Q: One phenylalanine gives the binding site on p18, a Myxoctovirus protein, its character: a large aromatic ring offered to whatever docks there. The sequence shown may be only one domain of the protein.
Target, p18: MTCIGIHVTASGMRTATKALRLDASEVQRVANLRWAKGRGLADFTGPVEDYLLKSARLFHTTPRLHGRQVWWFGPSKCGSMALVYVELLSRPLWERHLAELAAAQS
Starting binder, a three-helix minibinder: SKEEAREDILSMANHAIQMSLDFPSLKEIRDFLESAEKGLFGSGEFSDPLSSEEIQELKKEIASRQRKELEKNGISFDSVMKSQ

Folding the sequences together gives this model.
Amino acid sequence: MTCIGIHVTASGMRTATKALRLDASEVQRVANLRWAKGRGLADFTGPVEDYLLKSARLFHTTPRLHGRQVWWFGPSKCGSMALVYVELLSRPLWERHLAELAAAQS
Amino acid sequence: SKEEAREDILSMANHAIQMSLDFPSLKEIRDFLESAEKGLFGSGEFSDPLSSEEIQELKKEIASRQRKELEKNGISFDSVMKSQ
């Protein structure tokens, strides 16, 4: 059975609505957008990349970021990806990322 | 730093707790949470800057968060921990 788009798990739905205060009706659409357009591991360095890699390895998941929002995707039984967890990157990690970007631009 | 290691571990522990709520049985929830804890602390990779005492305090904090989130969702923490 082939899924069209991202499958949203109960955990994915719960954490997206809780962490981001999204309406449940929007989560599917936004999950598809984040999977397609979100920033991946290659876009990060330093402590943020380290955290994302460690978490990805621990849970066998793939992150996609939009600002501080980390959308975590795992394999689904239908061969597409499933949204399994959403979090905000911790403020210390986000601030280090912003500092690294500022330093690279100078 | 110790604070960054602690925050990363807690973020990953929260991640594990939320995913565990999707499993259909108490045993599967317990197995997943135990696997995640083994992954977080088994190699020392994630807890490297922390002392043995700091690791034990962190494990206590994680157990507290597990209890809070499971019970918020109608799942007895004690029943999960006793599951076979």
Where does that ring sit, and what meets it?

A: It is the target's Phe59, at the end of a helix. In the starting design, His15, Ala16 and Met19 from the binder's helix 1 and Phe32 from helix 2 all pack against it. Around the ring lie greasy target residues such as Leu58, Val84 and Tyr85, and basic ones such as Arg14, Lys54, Arg57 and Arg96. Every structure and every outcome discussed here is computed, judged at the modelled interface, and not measured in a laboratory.

Q: Start with p.Asn14Asp, on helix 1, where Asn14 only grazes the target's Tyr85. What does it do to the binder's affinity for the target?

A: It is predicted to raise it, so Asp14 joins the baseline. The new side chain grazes Tyr85 just as the old one does. The substitution adds a negative charge, but the contacts don't show why that helps.

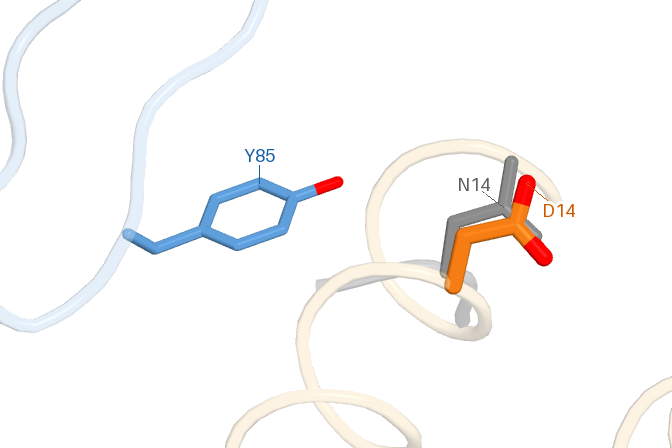
Close-up of p.Asn14Asp near the target's Tyr85, with the old side chain in gray, the new one in orange and the target in blue. Dashes in these pictures mark polar contacts in a single prediction; the discussion ignores those that don't recur across predictions.

Q: Next is p.Glu45Asp, in the loop after helix 2. Glu45 forms a salt bridge with the target's Arg57. Keep, cut, or indifferent?

A: Indifferent; predicted binding is flat, and the baseline keeps Glu45. Asp45 loses the salt bridge and just brushes the target's Lys54, probably because its side chain is shorter. Elsewhere Glu7 now packs on the target's Pro92 and Met12 on its Tyr51, which may offset the loss.

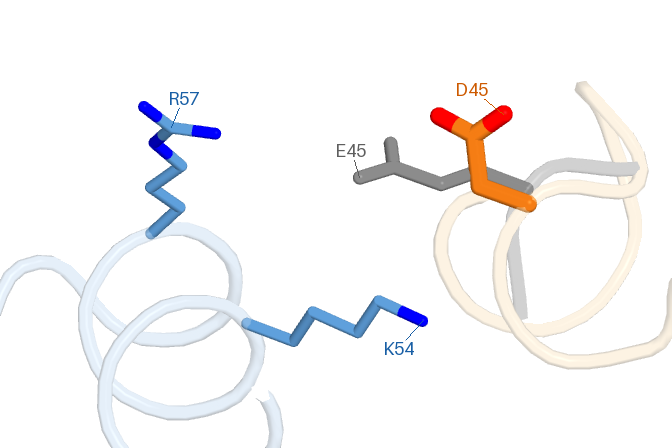
Close-up of p.Glu45Asp with the target's Lys54 and Arg57.

Q: Now four together: p.Met12Ala/p.His15Gln/p.Ala36Ile/p.Glu54Asp. On helix 1, Met12 packs on the target's Lys54, Ser55 and Leu58, and His15 on its Phe59, Trp72 and Tyr85. Ala36, on helix 2, grazes Leu58, and Glu54, on helix 3, has no steady contact. Does this make the binder stickier?

A: Yes, stickier by prediction, and all four enter the baseline. Ala12 now packs on Phe59, while Gln15 keeps Phe59 and Tyr85 but leaves Trp72. Ile36 packs on both Leu58 and Phe59, and Asp8 gains a salt bridge with Lys54. Ile36 plausibly helps by offering more greasy surface than alanine, but the step can't separate the four.

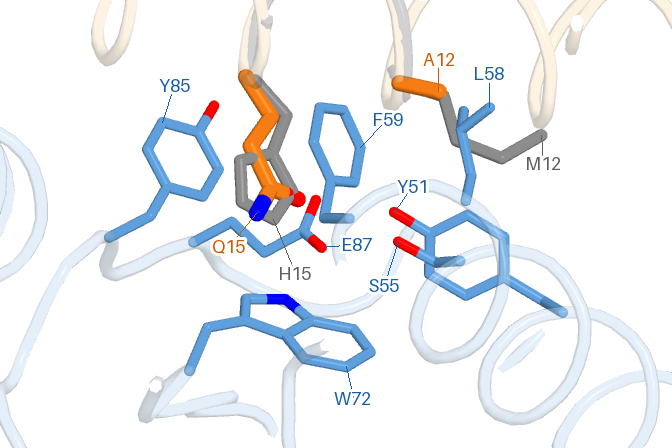
Close-up of p.His15Gln and p.Met12Ala among target residues including Leu58, Phe59, Trp72 and Tyr85.

Q: Take p.Phe46Leu alone. Phe46 sits in the loop after helix 2 and packs on the target's Lys54 and Leu58. Is the variant likely to gain or lose affinity?

A: Likely to lose a great deal, according to the prediction, so Phe46 stays. Leu46 still packs on Lys54 but no longer on Leu58. Helix 1 suffers too: Met19 loses the target's Val84 and Asp22 loses its Ala10. The likely reason is that leucine is smaller than phenylalanine and lacks its flat ring.

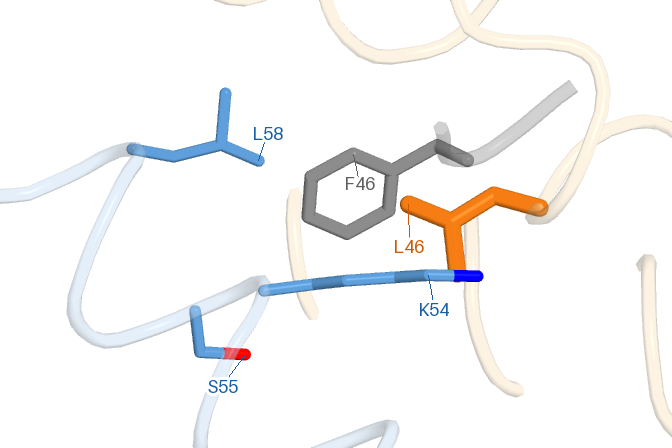
Close-up of p.Phe46Leu with the target's Lys54, Ser55 and Leu58.

Q: Consider p.Met19Ala/p.Asp22Asn/p.Phe32Tyr/p.Lys72Arg. Met19 packs on the target's Phe59 and Val84, and Phe32 on Phe59. Asp22, near the end of helix 1, packs on Ala10 and Ser11, hydrogen-bonds through its side chain to Ser11's backbone, and forms a salt bridge with Arg14. Lys72, on helix 3, lies near the target's Lys18, like charge facing like. Does the variant retain less affinity than the baseline?

A: Yes, far less by prediction, and the baseline is unchanged. The model finds no reliable placement for this binder, so there are no new contacts to read. Asn22 has no charge to pair with Arg14, which may contribute, but the blame can't be divided among four substitutions.

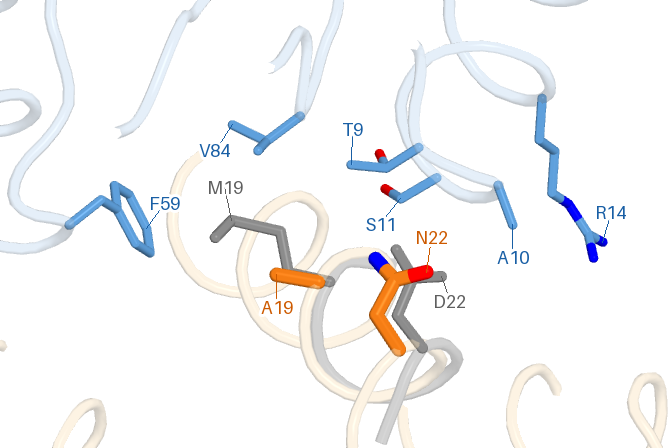
Close-up of p.Asp22Asn and p.Met19Ala with target residues including Ser11, Arg14, Phe59 and Val84.

Q: Should p.Asp8Tyr/p.Met19Val/p.Gly39Val/p.Phe46Trp be considered a gain-of-binding variant? Asp8, on helix 1, packs on the target's Tyr51 and Lys54 and pairs its charge with Lys54, though the target's acidic Asp50 is close by. Met19 covers Phe59 and Val84, Gly39 on helix 2 grazes Leu58, and Phe46 packs on Lys54 and Leu58.

A: No, it is predicted to lose binding heavily, and none of the four is kept. Again the docked position can't be trusted. Tyr8 can't replace the charge pairing with Lys54, one plausible factor among several.

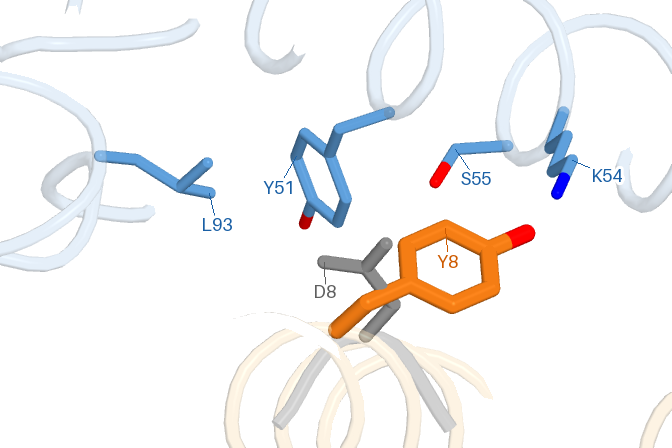
Close-up of p.Asp8Tyr with the target's Tyr51, Lys54, Ser55 and Leu93.

Q: What does p.Glu7Met/p.Ala16Tyr/p.Asp22Leu/p.Glu45Ala do to affinity? Glu7 brushes the target's Ser90 and Pro92, Ala16 packs on Phe59, Asp22 holds Ser11 and Arg14, and Glu45 packs on Lys54 and pairs with Arg57.

A: It lowers predicted affinity severely, so the baseline stands. No dependable pose emerges. Three negative charges vanish, two of them partners of target arginines, and that probably hurts, though the bulky Tyr16 arrives in the same step.

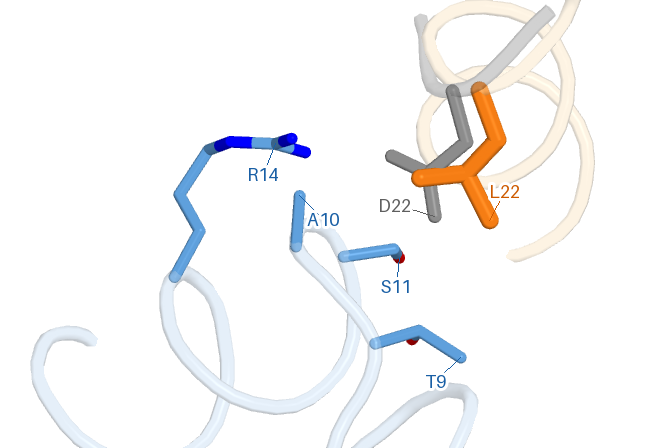
Close-up of p.Asp22Leu, the variant laid onto the earlier design's pose, with the target's Thr9, Ala10, Ser11 and Arg14.

Q: Give a call on p.Gln15Asp/p.Leu40Trp/p.Phe46Ala. Gln15 packs on the target's Phe59 and Tyr85, Leu40 on helix 2 packs on Leu58, and Phe46 on Lys54 and Leu58.

A: Cut; predicted binding worsens greatly, and all three old residues remain. The binder has no settled position in the model. Ala46 strips away a whole aromatic ring, a likely contributor, but the other two can't be cleared.

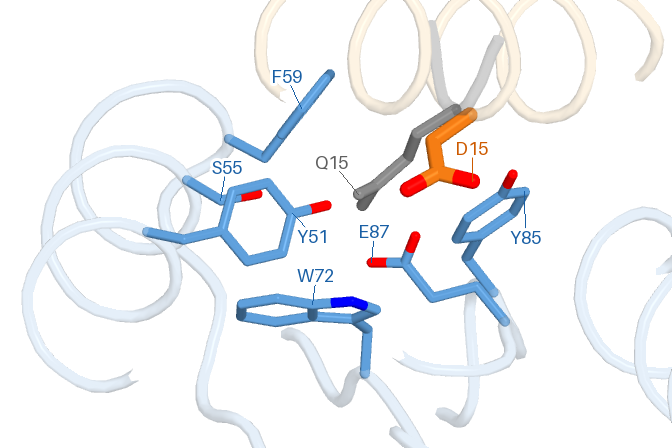
Close-up of p.Gln15Asp, the variant laid onto the earlier design's pose, with target residues including Phe59, Trp72 and Tyr85.

Q: Does p.Glu7Tyr/p.Asp14Asn/p.Ala16Leu make the binder stickier? It returns position 14 to its starting residue, which like Asp14 only grazes Tyr85. Glu7 brushes Ser90 and Pro92, and Ala16 packs on Phe59.

A: No, much less sticky by prediction, and the baseline holds. No contacts can be read from so uncertain a model. Leu16 is larger than alanine and may crowd Phe59, but the step doesn't isolate it.

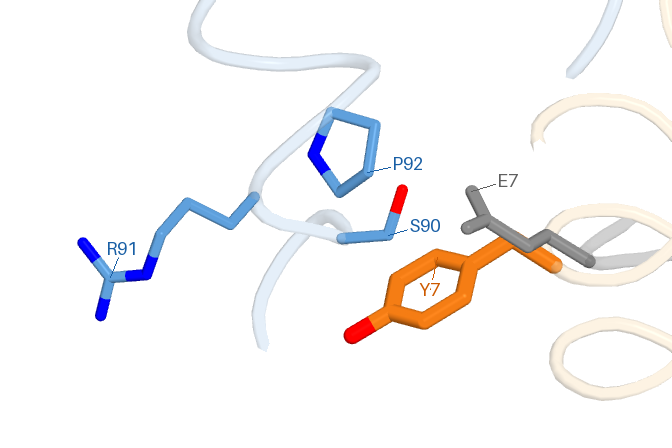
Close-up of p.Glu7Tyr with the target's Ser90, Arg91 and Pro92.

Q: Is p.Asp8Met/p.Asp14Val/p.Asp22Asn likely to gain or lose affinity? Asp8 pairs with the target's Lys54 and packs on Tyr51, Asp14 grazes Tyr85, and Asp22 pairs with Arg14 and bonds to Ser11's backbone.

A: Likely to lose much of it, on the prediction, so all three aspartates stay. The modelled pose is unreliable. Every substitution removes a negative charge from a helix facing basic target residues, which is a reasonable suspicion for the joint loss.

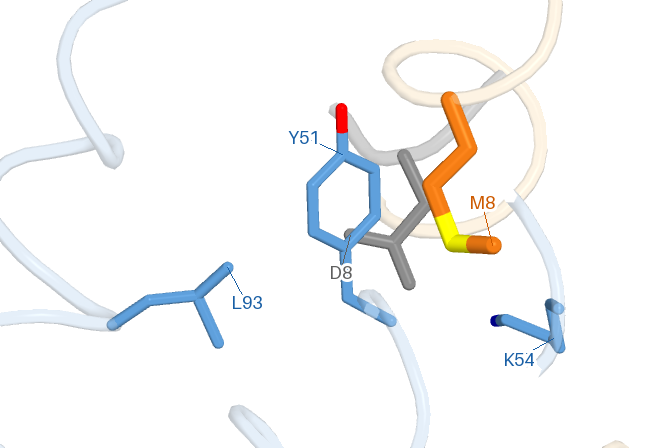
Close-up of p.Asp8Met, the variant laid onto the earlier design's pose, with the target's Tyr51, Lys54 and Leu93.

Q: Then p.Glu7Met/p.Asp8Glu/p.Gln15Tyr/p.Asp22Leu. The old residues touch Ser90 and Pro92 from position 7, Tyr51 and Lys54 from 8, Phe59 and Tyr85 from 15, and Ala10, Ser11 and Arg14 from 22. Does the variant retain less affinity than the baseline?

A: Yes, far less by prediction; nothing is carried forward. Tyr15 keeps Phe59 and Tyr85, but Met7 and Glu8 have no steady contact and Leu22 only skims the target's Thr9 and Val84. Gln18 and Leu21 also lose their hold on Arg14. Leu22 can't pair with Arg14's charge, which may explain part of this.

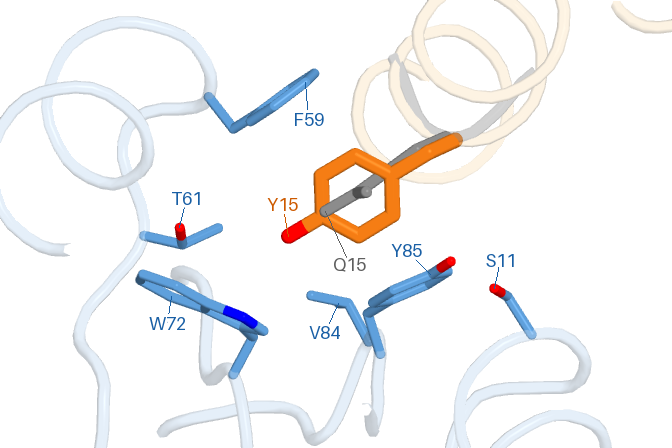
Close-up of p.Gln15Tyr, the old binder laid onto the new pose, with target residues including Phe59, Trp72, Val84 and Tyr85.

Q: Should p.Glu4Leu/p.Met19Arg/p.Glu37Ser be considered a gain-of-binding variant? Glu4, at the start of helix 1, forms a salt bridge with the target's Arg96. Met19 packs on Phe59 and Val84, and Glu37 on helix 2 has no steady contact.

A: Yes, it is predicted to gain binding, and all three join the baseline. Leu4 gives up the salt bridge but packs on the target's Pro47, Pro92 and Leu93. Arg19 keeps only Val84, and Ser37 touches nothing steadily. A greasy side chain suits that greasy patch, a likely but unisolated source of the gain.

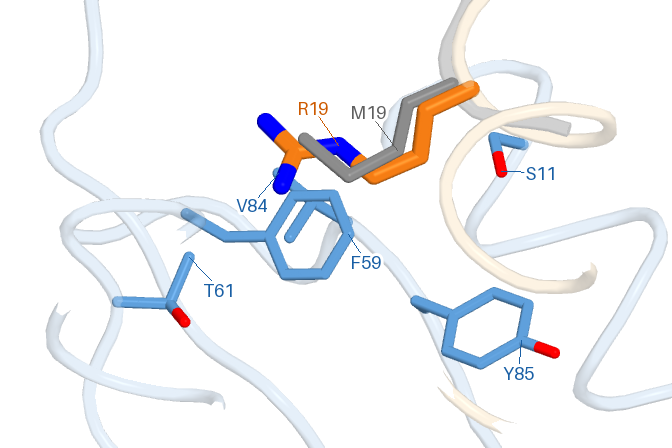
Close-up of p.Met19Arg with target residues including Phe59, Val84 and Tyr85.

Q: What does p.Leu4Ile/p.Gln15Trp/p.Gln18Ser/p.Leu40Trp do to affinity? Leu4 packs on Pro47, Pro92 and Leu93, and Leu40 on Leu58. Gln15 packs on Phe59 and Tyr85, with a backbone hydrogen bond to Tyr85. Gln18, further along helix 1, hydrogen-bonds to Arg14 through both backbone and side chain and packs on Thr15 and Tyr85.

A: It lowers predicted affinity drastically, and the baseline is untouched. The model can't place the binder with confidence. Ser18 is probably too short to do the work of Gln18's side chain, but three other changes share the step.

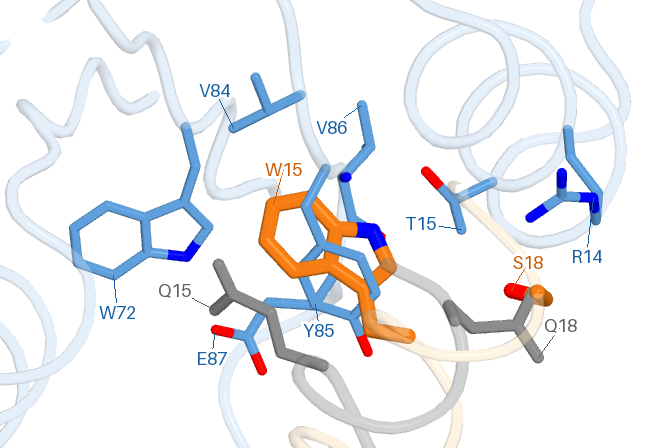
Close-up of p.Gln15Trp and p.Gln18Ser, the variant laid onto the earlier design's pose, with target residues including Arg14, Thr15, Trp72 and Tyr85.

Q: Keep, cut, or indifferent on p.Ala16Ser/p.Asp22Lys/p.Glu45Ile/p.Lys72Ile? Ala16 packs on Phe59, Asp22 pairs with Arg14, Glu45 pairs with Arg57, and Lys72 sits near the target's Lys18.

A: Cut; predicted binding falls steeply, so the old four remain. There is no trustworthy pose. Lys22 would set a positive charge near Arg14 where a negative one had been, a probable but unproven cause. Any relief from removing Lys72's charge doesn't rescue the variant.

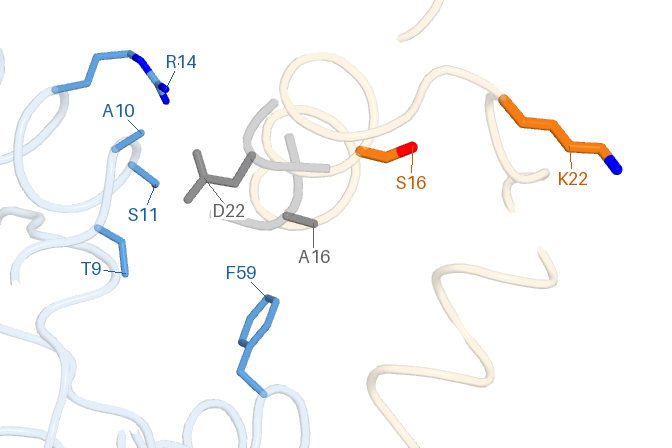
Close-up of p.Asp22Lys and p.Ala16Ser, the variant laid onto the earlier design's pose, with target residues including Ser11, Arg14 and Phe59.

Q: Does p.Glu3Phe/p.Leu4Ala/p.Glu7Lys/p.Gln15Ile make the binder stickier? Glu3 has no steady contact, Leu4 packs on Pro47, Pro92 and Leu93, Glu7 on Pro92, and Gln15 on Phe59 and Tyr85.

A: No, far less sticky by prediction, and the baseline stays. The binder shifts on the target. Phe3, Ala4 and Lys7 make no steady contact, Ile15 keeps Phe59 but not Tyr85, and Asp8 loses its salt bridge with Lys54. Ala4 is likely too small to cover Leu4's patch, though it isn't tested alone.

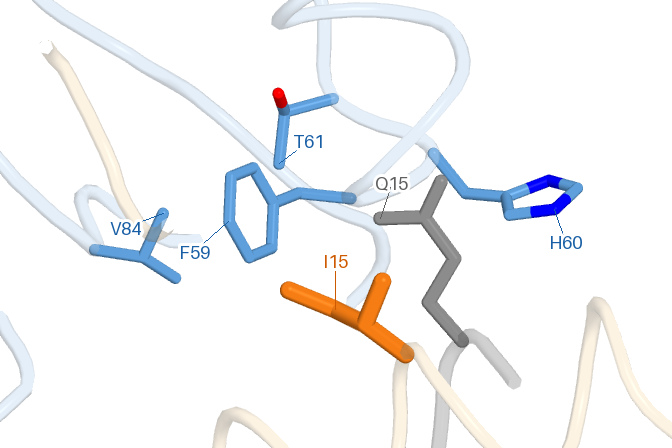
Close-up of p.Gln15Ile, the old binder laid onto the new pose, with the target's Phe59, His60, Thr61 and Val84.

Q: Return to the loop for p.Phe46Ile alone, with Phe46 still on Lys54 and Leu58. Is it likely to gain or lose affinity?

A: Likely to lose a great deal, by prediction, so Phe46 stays. The model gives no firm pose to inspect. Like leucine, isoleucine is smaller and has no aromatic ring, which fits the similar loss.

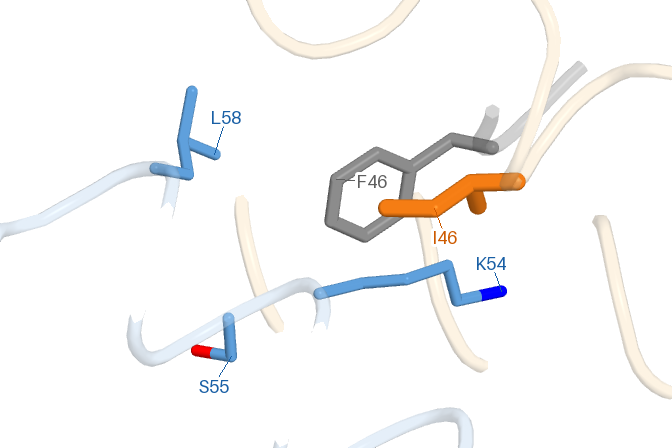
Close-up of p.Phe46Ile, the variant laid onto the earlier design's pose, with the target's Lys54, Ser55 and Leu58.

Q: Does p.Ala12Leu/p.Gln18Asn/p.Arg19Met retain less affinity than the baseline? All three lie on helix 1: Ala12 packs on Phe59, Gln18 holds Arg14 and packs on Thr15 and Tyr85, and Arg19 packs on Val84.

A: Yes, far less by prediction, and none is adopted. The pose is too uncertain to interpret. Asn18 is shorter than glutamine and may not reach as far, but the group leaves that open.

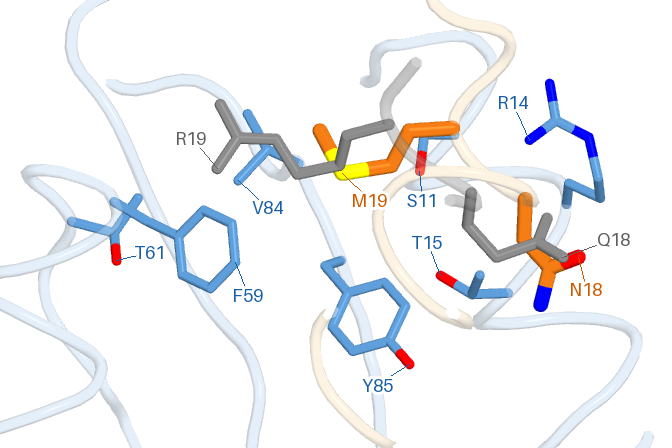
Close-up of p.Arg19Met and p.Gln18Asn, the variant laid onto the earlier design's pose, with target residues including Arg14, Phe59, Val84 and Tyr85.

Q: Separate one of those: should p.Arg19Met on its own be considered a gain-of-binding variant? Arg19 packs on the target's Val84.

A: No, predicted binding is neutral, and the baseline keeps Arg19. Met19 packs on both Phe59 and Val84, yet the extra contact brings no predicted benefit. Both side chains are long enough to cover Val84, which may be why they are interchangeable. On its own, then, this substitution doesn't account for the preceding loss.

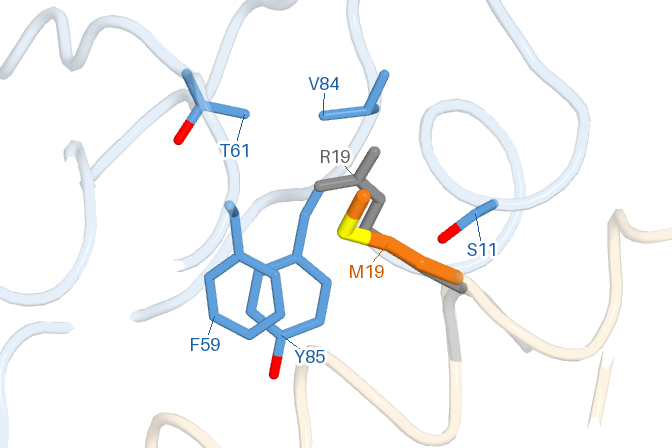
Close-up of p.Arg19Met with target residues including Phe59, Val84 and Tyr85.

Q: And p.Ile36Val, on helix 2, where Ile36 packs on the target's Leu58 and Phe59? What does it do to affinity?

A: It lowers predicted affinity severely, so Ile36 stays. Val36 has no steady contact. Leu4 loses Pro47 and Asp8 loses its salt bridge with Lys54, while Arg19's side chain gains a hydrogen bond to Phe59's backbone. Valine is slightly smaller, which fits the lost packing, but so small a change doesn't obviously explain so large a drop.

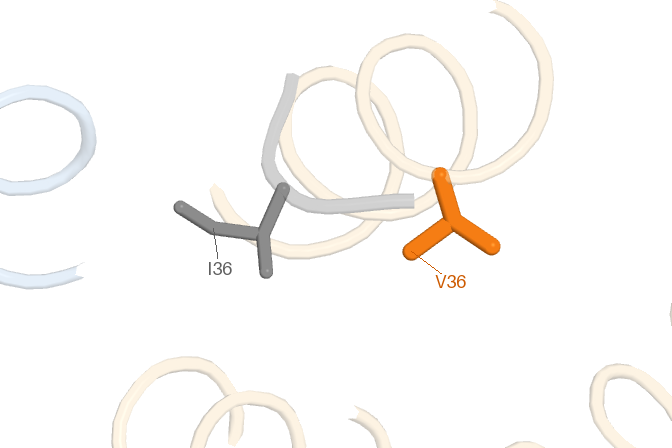
Close-up of p.Ile36Val, the old binder laid onto the new pose, with no target residue close enough to be drawn.

Q: Which design is best overall, and how does it compare with the start?

A: The best is the baseline as it now stands, with Leu4, Ala12, Asp14, Gln15, Arg19, Ile36, Ser37 and Asp54 in place of the starting residues. It is predicted to bind far better than the start, though whether it truly binds is unknown.
Final binder: SKELAREDILSAADQAIQRSLDFPSLKEIRDFLESISKGLFGSGEFSDPLSSEDIQELKKEIASRQRKELEKNGISFDSVMKSQ

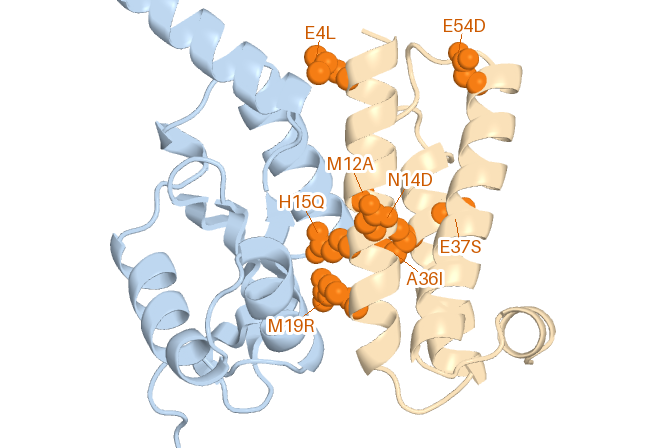
The whole final complex, with the target in pale blue, the binder in pale orange and the side chains that differ from the start as orange spheres.

Q: So what does this target want from a binder?

A: The predictions favor a greasy center ringed by well-placed charge. The clearest lessons come from single substitutions. Position 46 wants phenylalanine against Lys54 and Leu58, since leucine and isoleucine each fail alone. Position 36 wants isoleucine against Leu58 and Phe59, since even valine fails. Asp14 helps for reasons the contacts don't show. Position 19 accepts arginine or methionine equally, and Glu45 can shorten to aspartate without predicted cost.

The remaining lessons rest on grouped substitutions and are less certain. Leucine at 4 suits the patch of Pro47, Pro92 and Leu93, and leucine at 40 covers Leu58. Small alanine at 16 suits Phe59, as every group replacing it fails. Glutamine at 15 and 18 looks well matched to Tyr85, with Gln18 also holding Arg14. Aspartate at 8 and 22 answers Lys54 and Arg14, and no group that replaces either one holds up. It seems wise to avoid stripping negative charge from helix 1 where it faces those basic residues, trimming the greasy side chains over Leu58, or changing several contact positions at once. One open question is Lys72, which sits near the target's Lys18: arginine and isoleucine there appear only in failing groups, and an acidic residue is untested.